# Designing a minibinder for a Sphingomonadaceae blue-light sensor

The target is an FAD-dependent sensor of blue light from Sphingomonadaceae, possibly a single domain of it.

Target sequence: MYSLLYASRSTLPPSEADAEVEAIVSAGRSRNEQAHVTGCLIFGAGRFAQILEGEQSAVEDIMRSILRDTRHTDVTILQQGEVASRRFADWGLGYAGPSLFVQRLIARPVSEALRGSSRGMSDLIDVMIEFYAQQTLHSAPRRSD

Starting binder: DFDELEKLYKRMEKKLKEKPDEEVEEMFVMMKFLMREYRRSGNPPEAEELGREIEKEFDKLAK

In silico complex, binder last:
Amino acid sequence: MYSLLYASRSTLPPSEADAEVEAIVSAGRSRNEQAHVTGCLIFGAGRFAQILEGEQSAVEDIMRSILRDTRHTDVTILQQGEVASRRFADWGLGYAGPSLFVQRLIARPVSEALRGSSRGMSDLIDVMIEFYAQQTLHSAPRRSD
Amino acid sequence: DFDELEKLYKRMEKKLKEKPDEEVEEMFVMMKFLMREYRRSGNPPEAEELGREIEKEFDKLAK
């Protein structure tokens, strides 16, 4: 099982962000399901952060599309490699943001992770796992573990 | 202070068991990490402000 975590800077104007991010999430869910990739996307504080889990070639294919997307820039791979088990098992893509709470929650972990802090990376992944778990608990078709 | 955050956490947990709510879910995750930060660093001023904001928004939903 391959895992890739990245962060990036949004190029979206605040007035357009809601609609554009909704489109990103919708397309991402379809793309991830077709490729058997799962993960979580967070948008807040002018940044995106996403983790992708799946077959290495599938994750790399998706990452090529992400790198070409003009709705963000300064894409930085924070962590990647094999993981022992899938942590995002049920849904193609969990999503959180851009509420004040999400912005406050991710600001420090993202900043620390961008500076190479393993604590920052771990905290960011933990946030993603928690949002994913809460969303899974409320989705009947995806309540299984 | 931590005791008040814990009380708020339990109120949110009860609300989520009664009804799913995306906004409450976001606040609940925030509360988990805010309480974690208190354990690591004590009572930073930013955490107190954020705790008050969470309580304010949660109280709106309870009405």

Every structure and outcome described here is computed rather than measured.

## 1. M27→I

The starting binder has no reliable placement on the target, so M27, in its second helix, has no known partners. What does M27→I do?

Result: Predicted binding is essentially unchanged. The branched side chain leaves the placement uncertain, and the starting design stays.

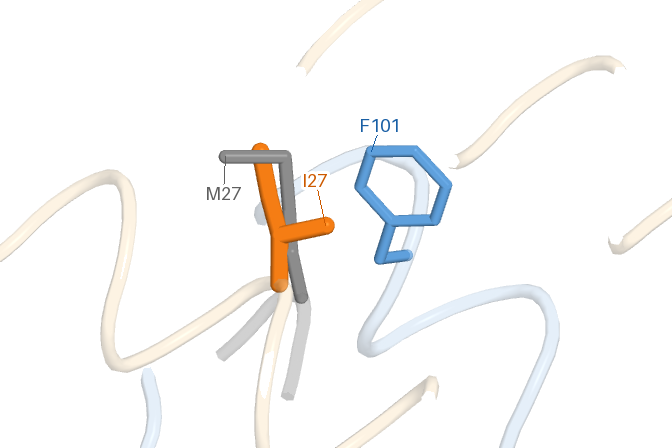
Binder substitution M27→I beside target F101, with the old side chain gray, the new one orange and target residues blue. Here and below, any dashes link polar atoms that lie close in one sampled model; the text goes by what most predictions agree on, which may be fewer bonds.

## 2. M27→L and E53→D

Neither binder M27 nor E53, in the third helix, has established contacts. How does M27→L with E53→D compare?

Result: The variant performs about the same in silico. It still finds no dependable position on the target, and neither substitution is kept.

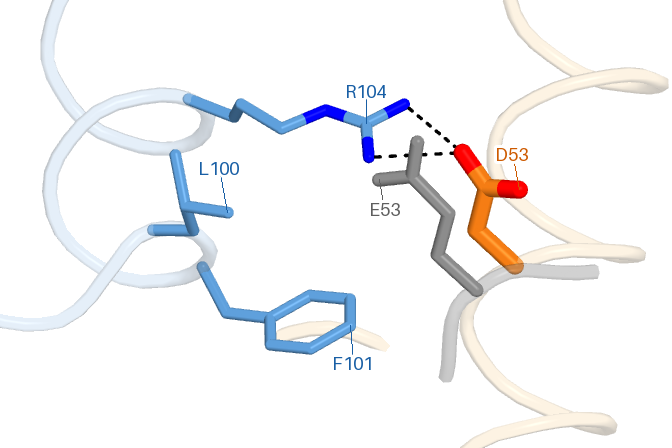
Binder E53→D with target L100, F101 and R104.

## 3. D3→E and I54→V

Binder D3, in the first helix, and I54, in the third, also lack assigned partners. What follows from D3→E with I54→V?

Result: No real change in binding is expected, and the starting design remains. With the complex still unresolved, this says little about either position.

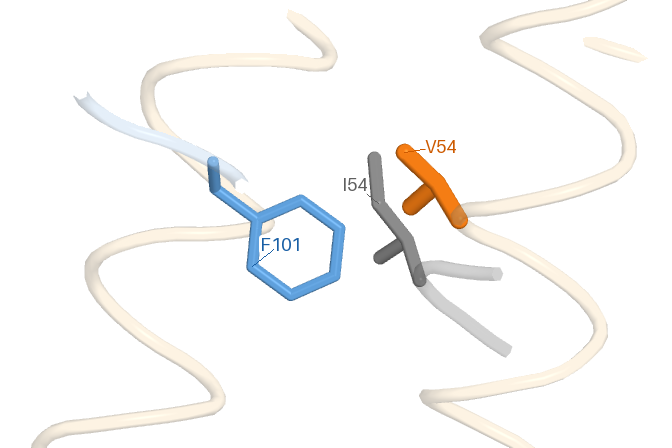
Binder I54→V with target F101.

## 4. M30→V

Binder M30 is a long, flexible residue in the second helix, with no defined contacts. What does M30→V do?

Result: It is predicted to boost binding, and the variant becomes the best design so far. The binder now has a credible placement, with V30 against target F101. A compact hydrophobic side chain probably lets the helix settle close to that ring.

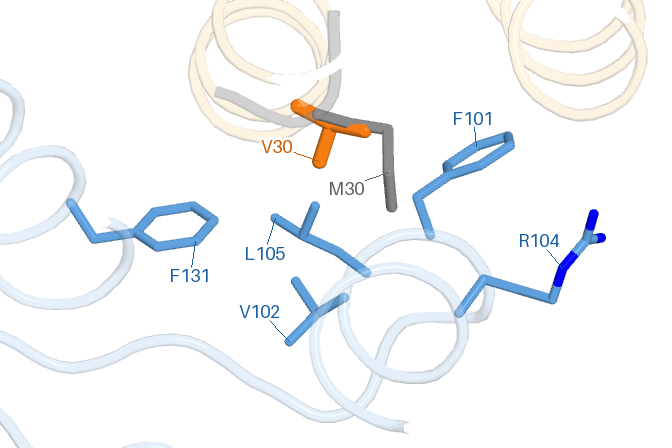
Binder M30→V with target F101, V102, R104, L105 and F131.

## 5. G42→I

Binder G42, in the loop between the second and third helices, makes no consistent contact with the target. How does G42→I fare?

Result: The variant outperforms in silico, so I42 is carried forward with V30. The isoleucine rests against target R108 and R119, and binder E46 gains a salt bridge to target R104. Arginine has a hydrocarbon stem beneath its charged tip, which plausibly gives isoleucine a surface to cover that glycine cannot reach.

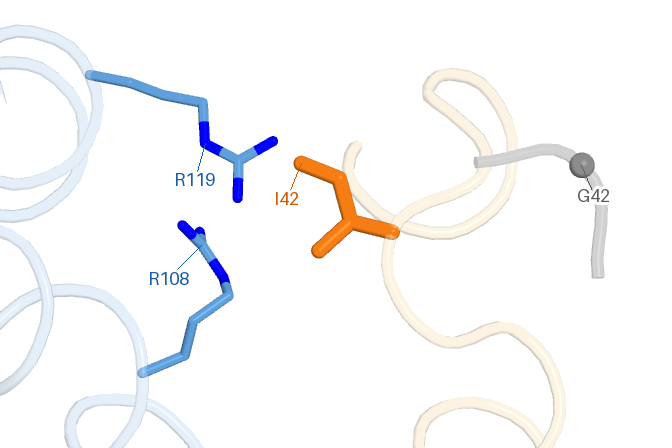
Binder G42→I with target R108 and R119, the old binder laid onto the new pose.

## 6. M27→L and V29→M

In the second helix, binder M27 touches target F101, while V29 nestles against target E130, F131 and Q134. What happens with M27→L and V29→M?

Result: The pair is predicted to diminish binding sharply and is dropped. Both positions keep their partners, and binder V30 and E53 gain contacts with target V102 and F101, respectively. However, the binder loses E26's hydrogen bond to target S99, R36's salt bridge to D123 and I42's contact with R108. The longer M29 may displace the helix, though L27 could also be responsible.

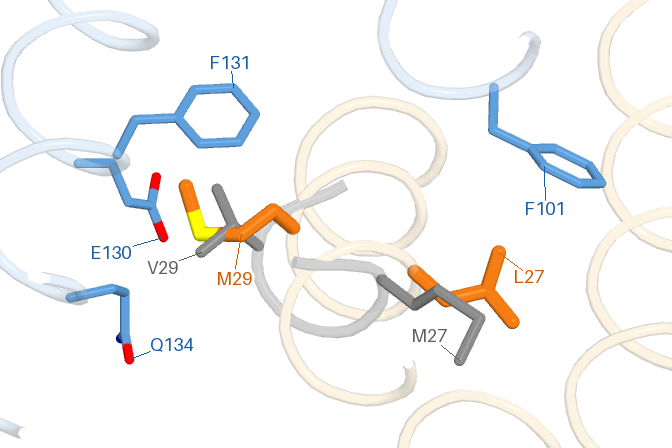
Binder V29→M and M27→L with target F101, E130, F131 and Q134.

## 7. E22→N and R36→N

Binder E22, early in the second helix, lies against target H138 and hydrogen-bonds to it. Farther along, R36 forms salt bridges with target D123 and D126. What is the effect of E22→N with R36→N?

Result: These substitutions are expected to hurt badly, and neither is kept. Neither asparagine holds a lasting contact. Short, neutral N36 seems a poor match for the target's aspartates, but the cost cannot be separated from the loss of the H138 bond.

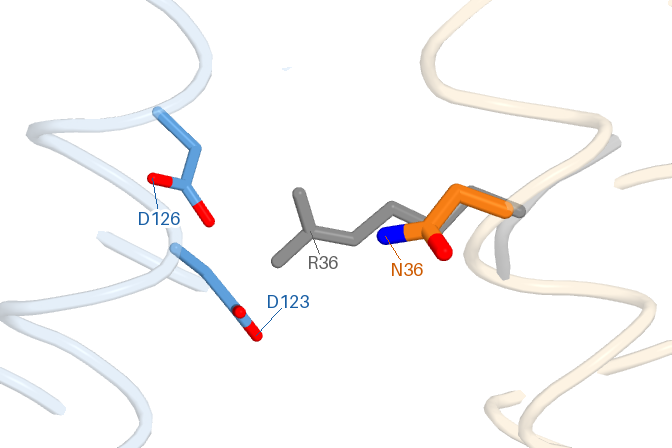
Binder R36→N with target D123 and D126.

## 8. E22→S and R36→N

Binder E22 again starts out bonded to target H138, and R36 to D123 and D126. How does E22→S with R36→N compare with the best design so far?

Result: It underperforms in silico, though less severely than the previous variant, and is set aside. Both new residues disengage. Binder E26 gains contact with target F131, while I42 loses R108. Serine appears less costly than asparagine at position 22, for reasons the contacts leave unclear.

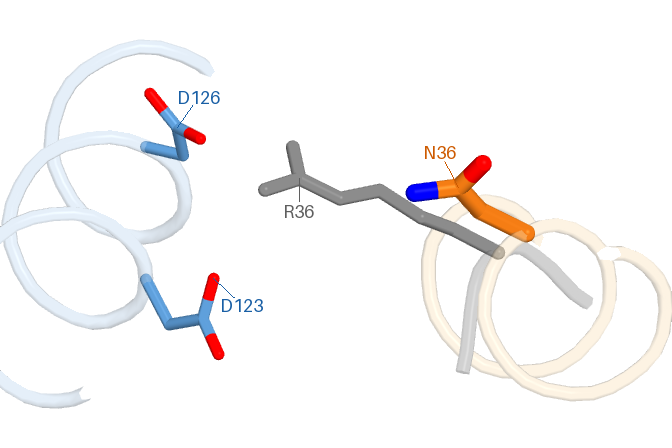
Binder R36→N, from the variant carrying S22, with target D123 and D126.

## 9. K32→H and I42→V

Binder K32, in the second helix, lies along target E130 and forms a salt bridge with it. Loop residue I42 meets target R108 and R119. What do K32→H and I42→V do?

Result: Together they are predicted to diminish binding greatly, so K32 and I42 stay. H32 only grazes E130, V42 has no stable partner, and binder E46 loses its salt bridge to target R104. Histidine is shorter than lysine and mostly neutral, and valine is shorter than isoleucine, so either or both may lack the reach needed.

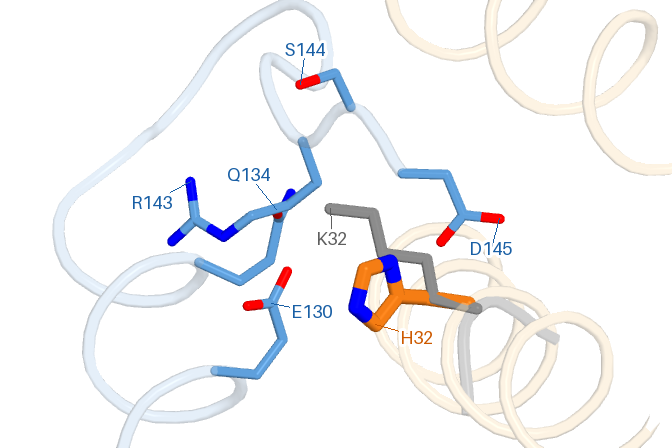
Binder K32→H with target E130, Q134, R143, S144 and D145.

## 10. R40→H and E57→D

Binder R40, late in the second helix, forms a salt bridge with target D123 while sitting near the like charges of R108 and R119. Binder E57, in the third helix, touches target F101. How do R40→H and E57→D fare?

Result: The variant underperforms by a wide margin in silico and is discarded. H40 lets go of the target, while D57 still touches F101. Other contacts shift, with binder E26 trading target S99 and V102 for Y95. The D123 salt bridge may be worth more than the nearby repulsion costs, although D57 could share the blame.

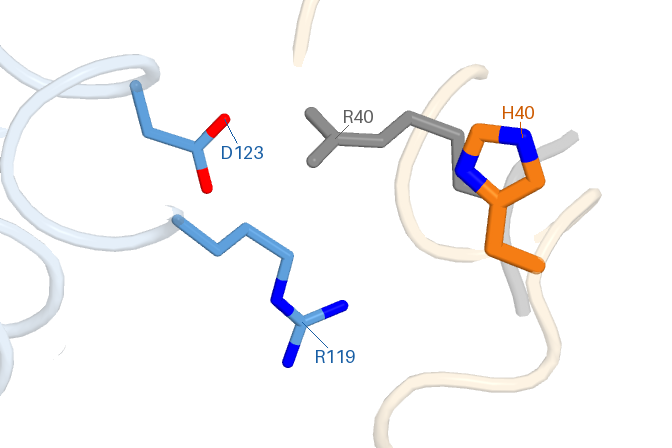
Binder R40→H with target R119 and D123.

## 11. V30→F

Binder V30 sits against target F101. What does V30→F do?

Result: It is expected to hurt substantially, and valine stays. F30 touches more of the target, reaching R104 and L105 as well as F101, but binder R36 loses its salt bridges to target D123 and D126. The ring probably props the helix out of position. That valine also beats methionine supports the idea that this site suits a small side chain.

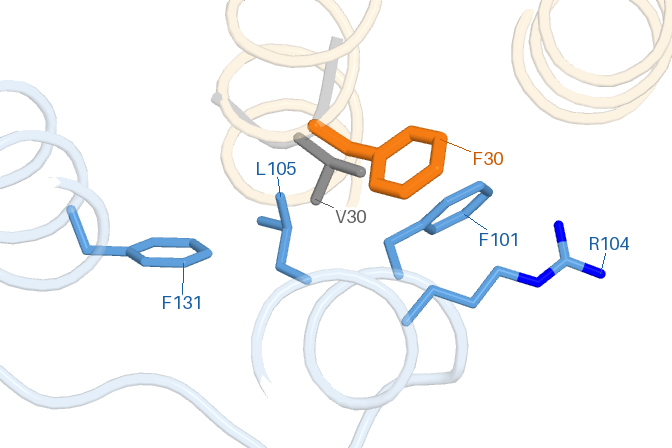
Binder V30→F with target F101, R104, L105 and F131.

## 12. F33→M and E37→D

In the second helix, binder F33 covers target L105, D126 and V127, and E37 forms a salt bridge with target R108. What comes of F33→M with E37→D?

Result: The pair is expected to help, and both substitutions join the best design so far. M33 retains the old contacts and adds target E130. D37 keeps the R108 salt bridge, although it lies near the like-charged D123. Flexible methionine may fit more easily, or the shorter acid may hold R108 better; this variant cannot tell which.

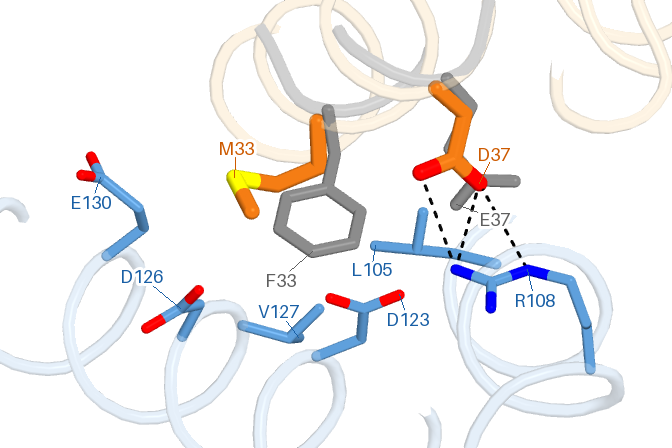
Binder F33→M and E37→D with target L105, R108, D123, D126, V127 and E130.

## 13. F28→Y and M33→F

Binder F28, in the second helix, only brushes target Q134, while M33 contacts target L105, D126, V127 and E130. What happens with F28→Y and M33→F?

Result: Predicted binding stays about level, so the best design so far is unchanged. Y28 remains peripheral, and F33 meets the same residues as methionine. Position 33 appears to accept either large hydrophobic side chain, unless the substitutions offset each other.

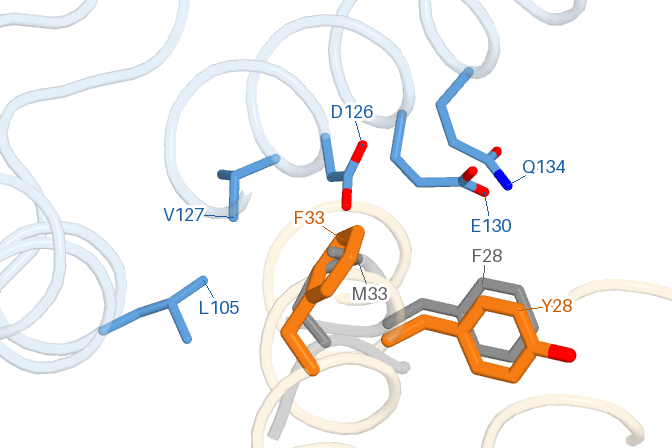
Binder M33→F and F28→Y with target L105, D126, V127, E130 and Q134.

## 14. E25→I

Binder E25, in the second helix, lies against target Q134 and H138 and hydrogen-bonds to the histidine. How does E25→I fare?

Result: This substitution is predicted to diminish binding markedly and is not kept. I25 touches the same residues but cannot make the hydrogen bond. Farther away, binder M33 and R36 loosen from target D126, and I42 leaves R119. The polar bond likely helps align the whole helix.

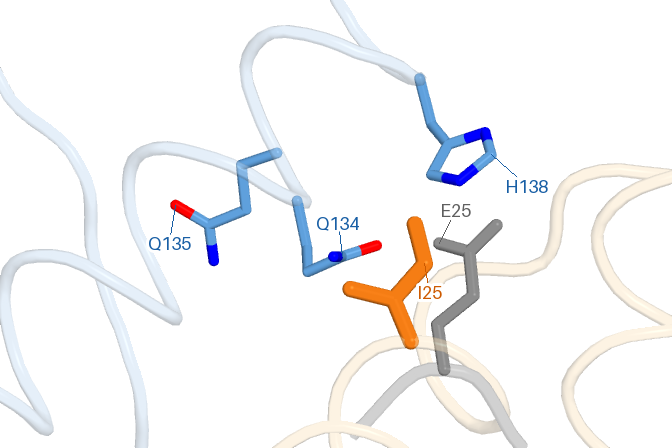
Binder E25→I with target Q134, Q135 and H138.

## 15. F28→Y

Binder F28 makes only glancing contact with target Q134. What does F28→Y do alone?

Result: It makes no appreciable difference in silico, and F28 stays. Y28 likewise just skims Q134. This suggests that M33→F was also neutral in variant 13, and so points indirectly to E37→D as the source of the gain in variant 12.

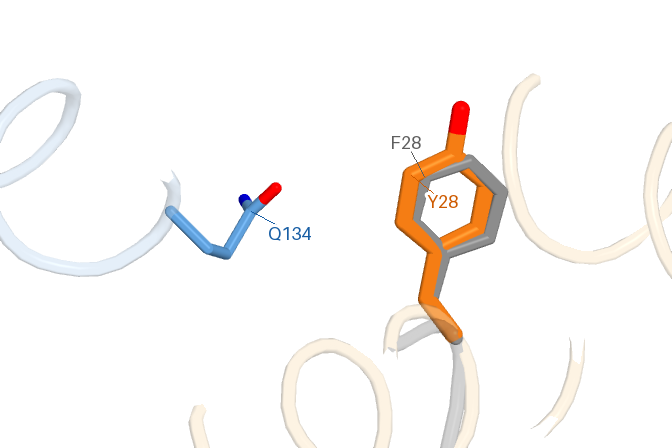
Binder F28→Y with target Q134.

## 16. I54→V

Binder I54 now rests against target F101. What is the effect of I54→V in this setting?

Result: It is expected to hurt considerably, so isoleucine stays. V54 still touches F101, but binder M33 loses target D126 and E46 loses its salt bridge to R104. Removing a methylene group may loosen the fit around the ring enough to shift the binder. Variant 3 probably showed no such cost because it had no settled interface to disturb.

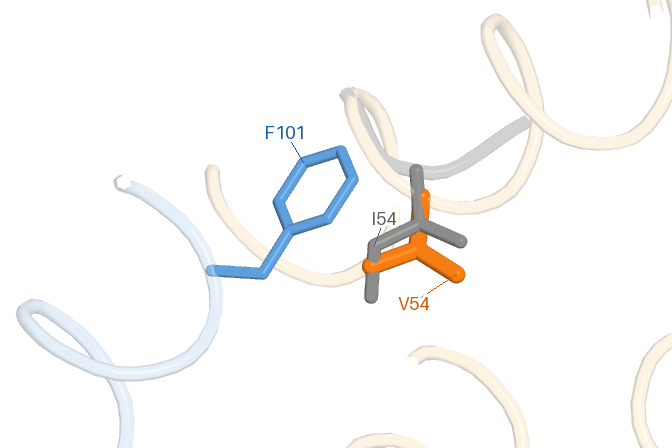
Binder I54→V with target F101.

## 17. E49→K and L50→K

In the third helix, binder E49 forms a salt bridge with target R104, and L50 lies against target F101 and R104. What do E49→K and L50→K do?

Result: The variant underperforms heavily in silico and is dropped. K49 has no lasting partner, K50 only grazes R104, and binder D37 loses its salt bridge to target R108. Repulsion from R104 and the loss of hydrophobic cover on F101 are both plausible causes.

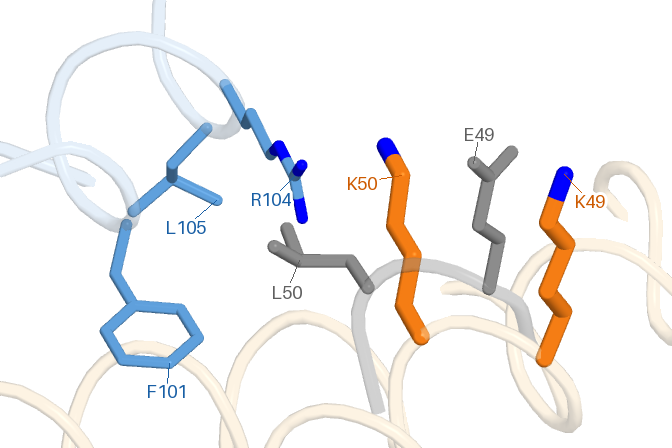
Binder L50→K and E49→K with target F101, R104 and L105.

## The best design overall

Variant 12, carrying M30→V, F33→M, E37→D and G42→I, is the best overall. It far outperforms the starting binder in silico and has a confidently predicted interface.

Final binder: DFDELEKLYKRMEKKLKEKPDEEVEEMFVVMKMLMRDYRRSINPPEAEELGREIEKEFDKLAK

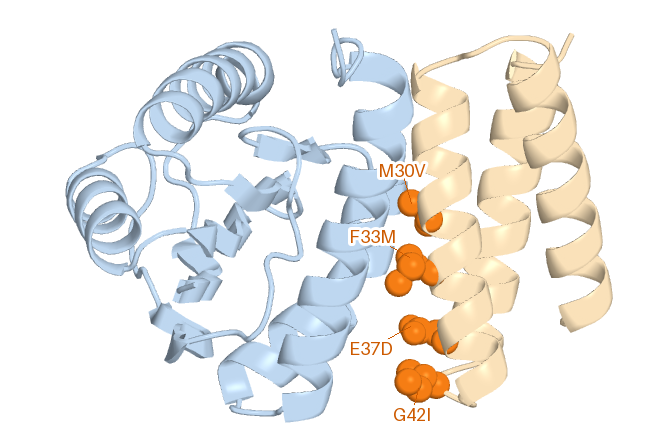
The whole final complex, with the target pale blue, the binder pale orange and the side chains that differ from the start as orange spheres.

## What this target wants from a binder

The predictions favor a closely fitted hydrophobic center. Binder M27, V30, L50 and I54 surround target F101, with V30 also meeting V102 and L105, and V29 sits against target F131. Position 30 does best with compact valine, position 54 prefers isoleucine to valine, and position 33 takes methionine or phenylalanine over target L105 and V127. In the loop, isoleucine at 42 reaches target R108 and R119.

Around this center, the predictions favor complementary polar groups. Binder E46, E49 and E53 pair with target R104, and D37 with R108. Binder K32 pairs with target E130, R36 with D123 and D126, and R40 with D123. Binder E25 and E26 hydrogen-bond to target H138 and S99, respectively. Peripheral position 28 tolerates phenylalanine or tyrosine.

The clearest things to avoid, each modelled alone, are a bulky ring at 30, a shorter side chain at 54 and a nonpolar replacement for E25. Paired substitutions also argue, less directly, against lengthening V29, replacing the basic residues at 32, 36 and 40, or placing lysines opposite target R104.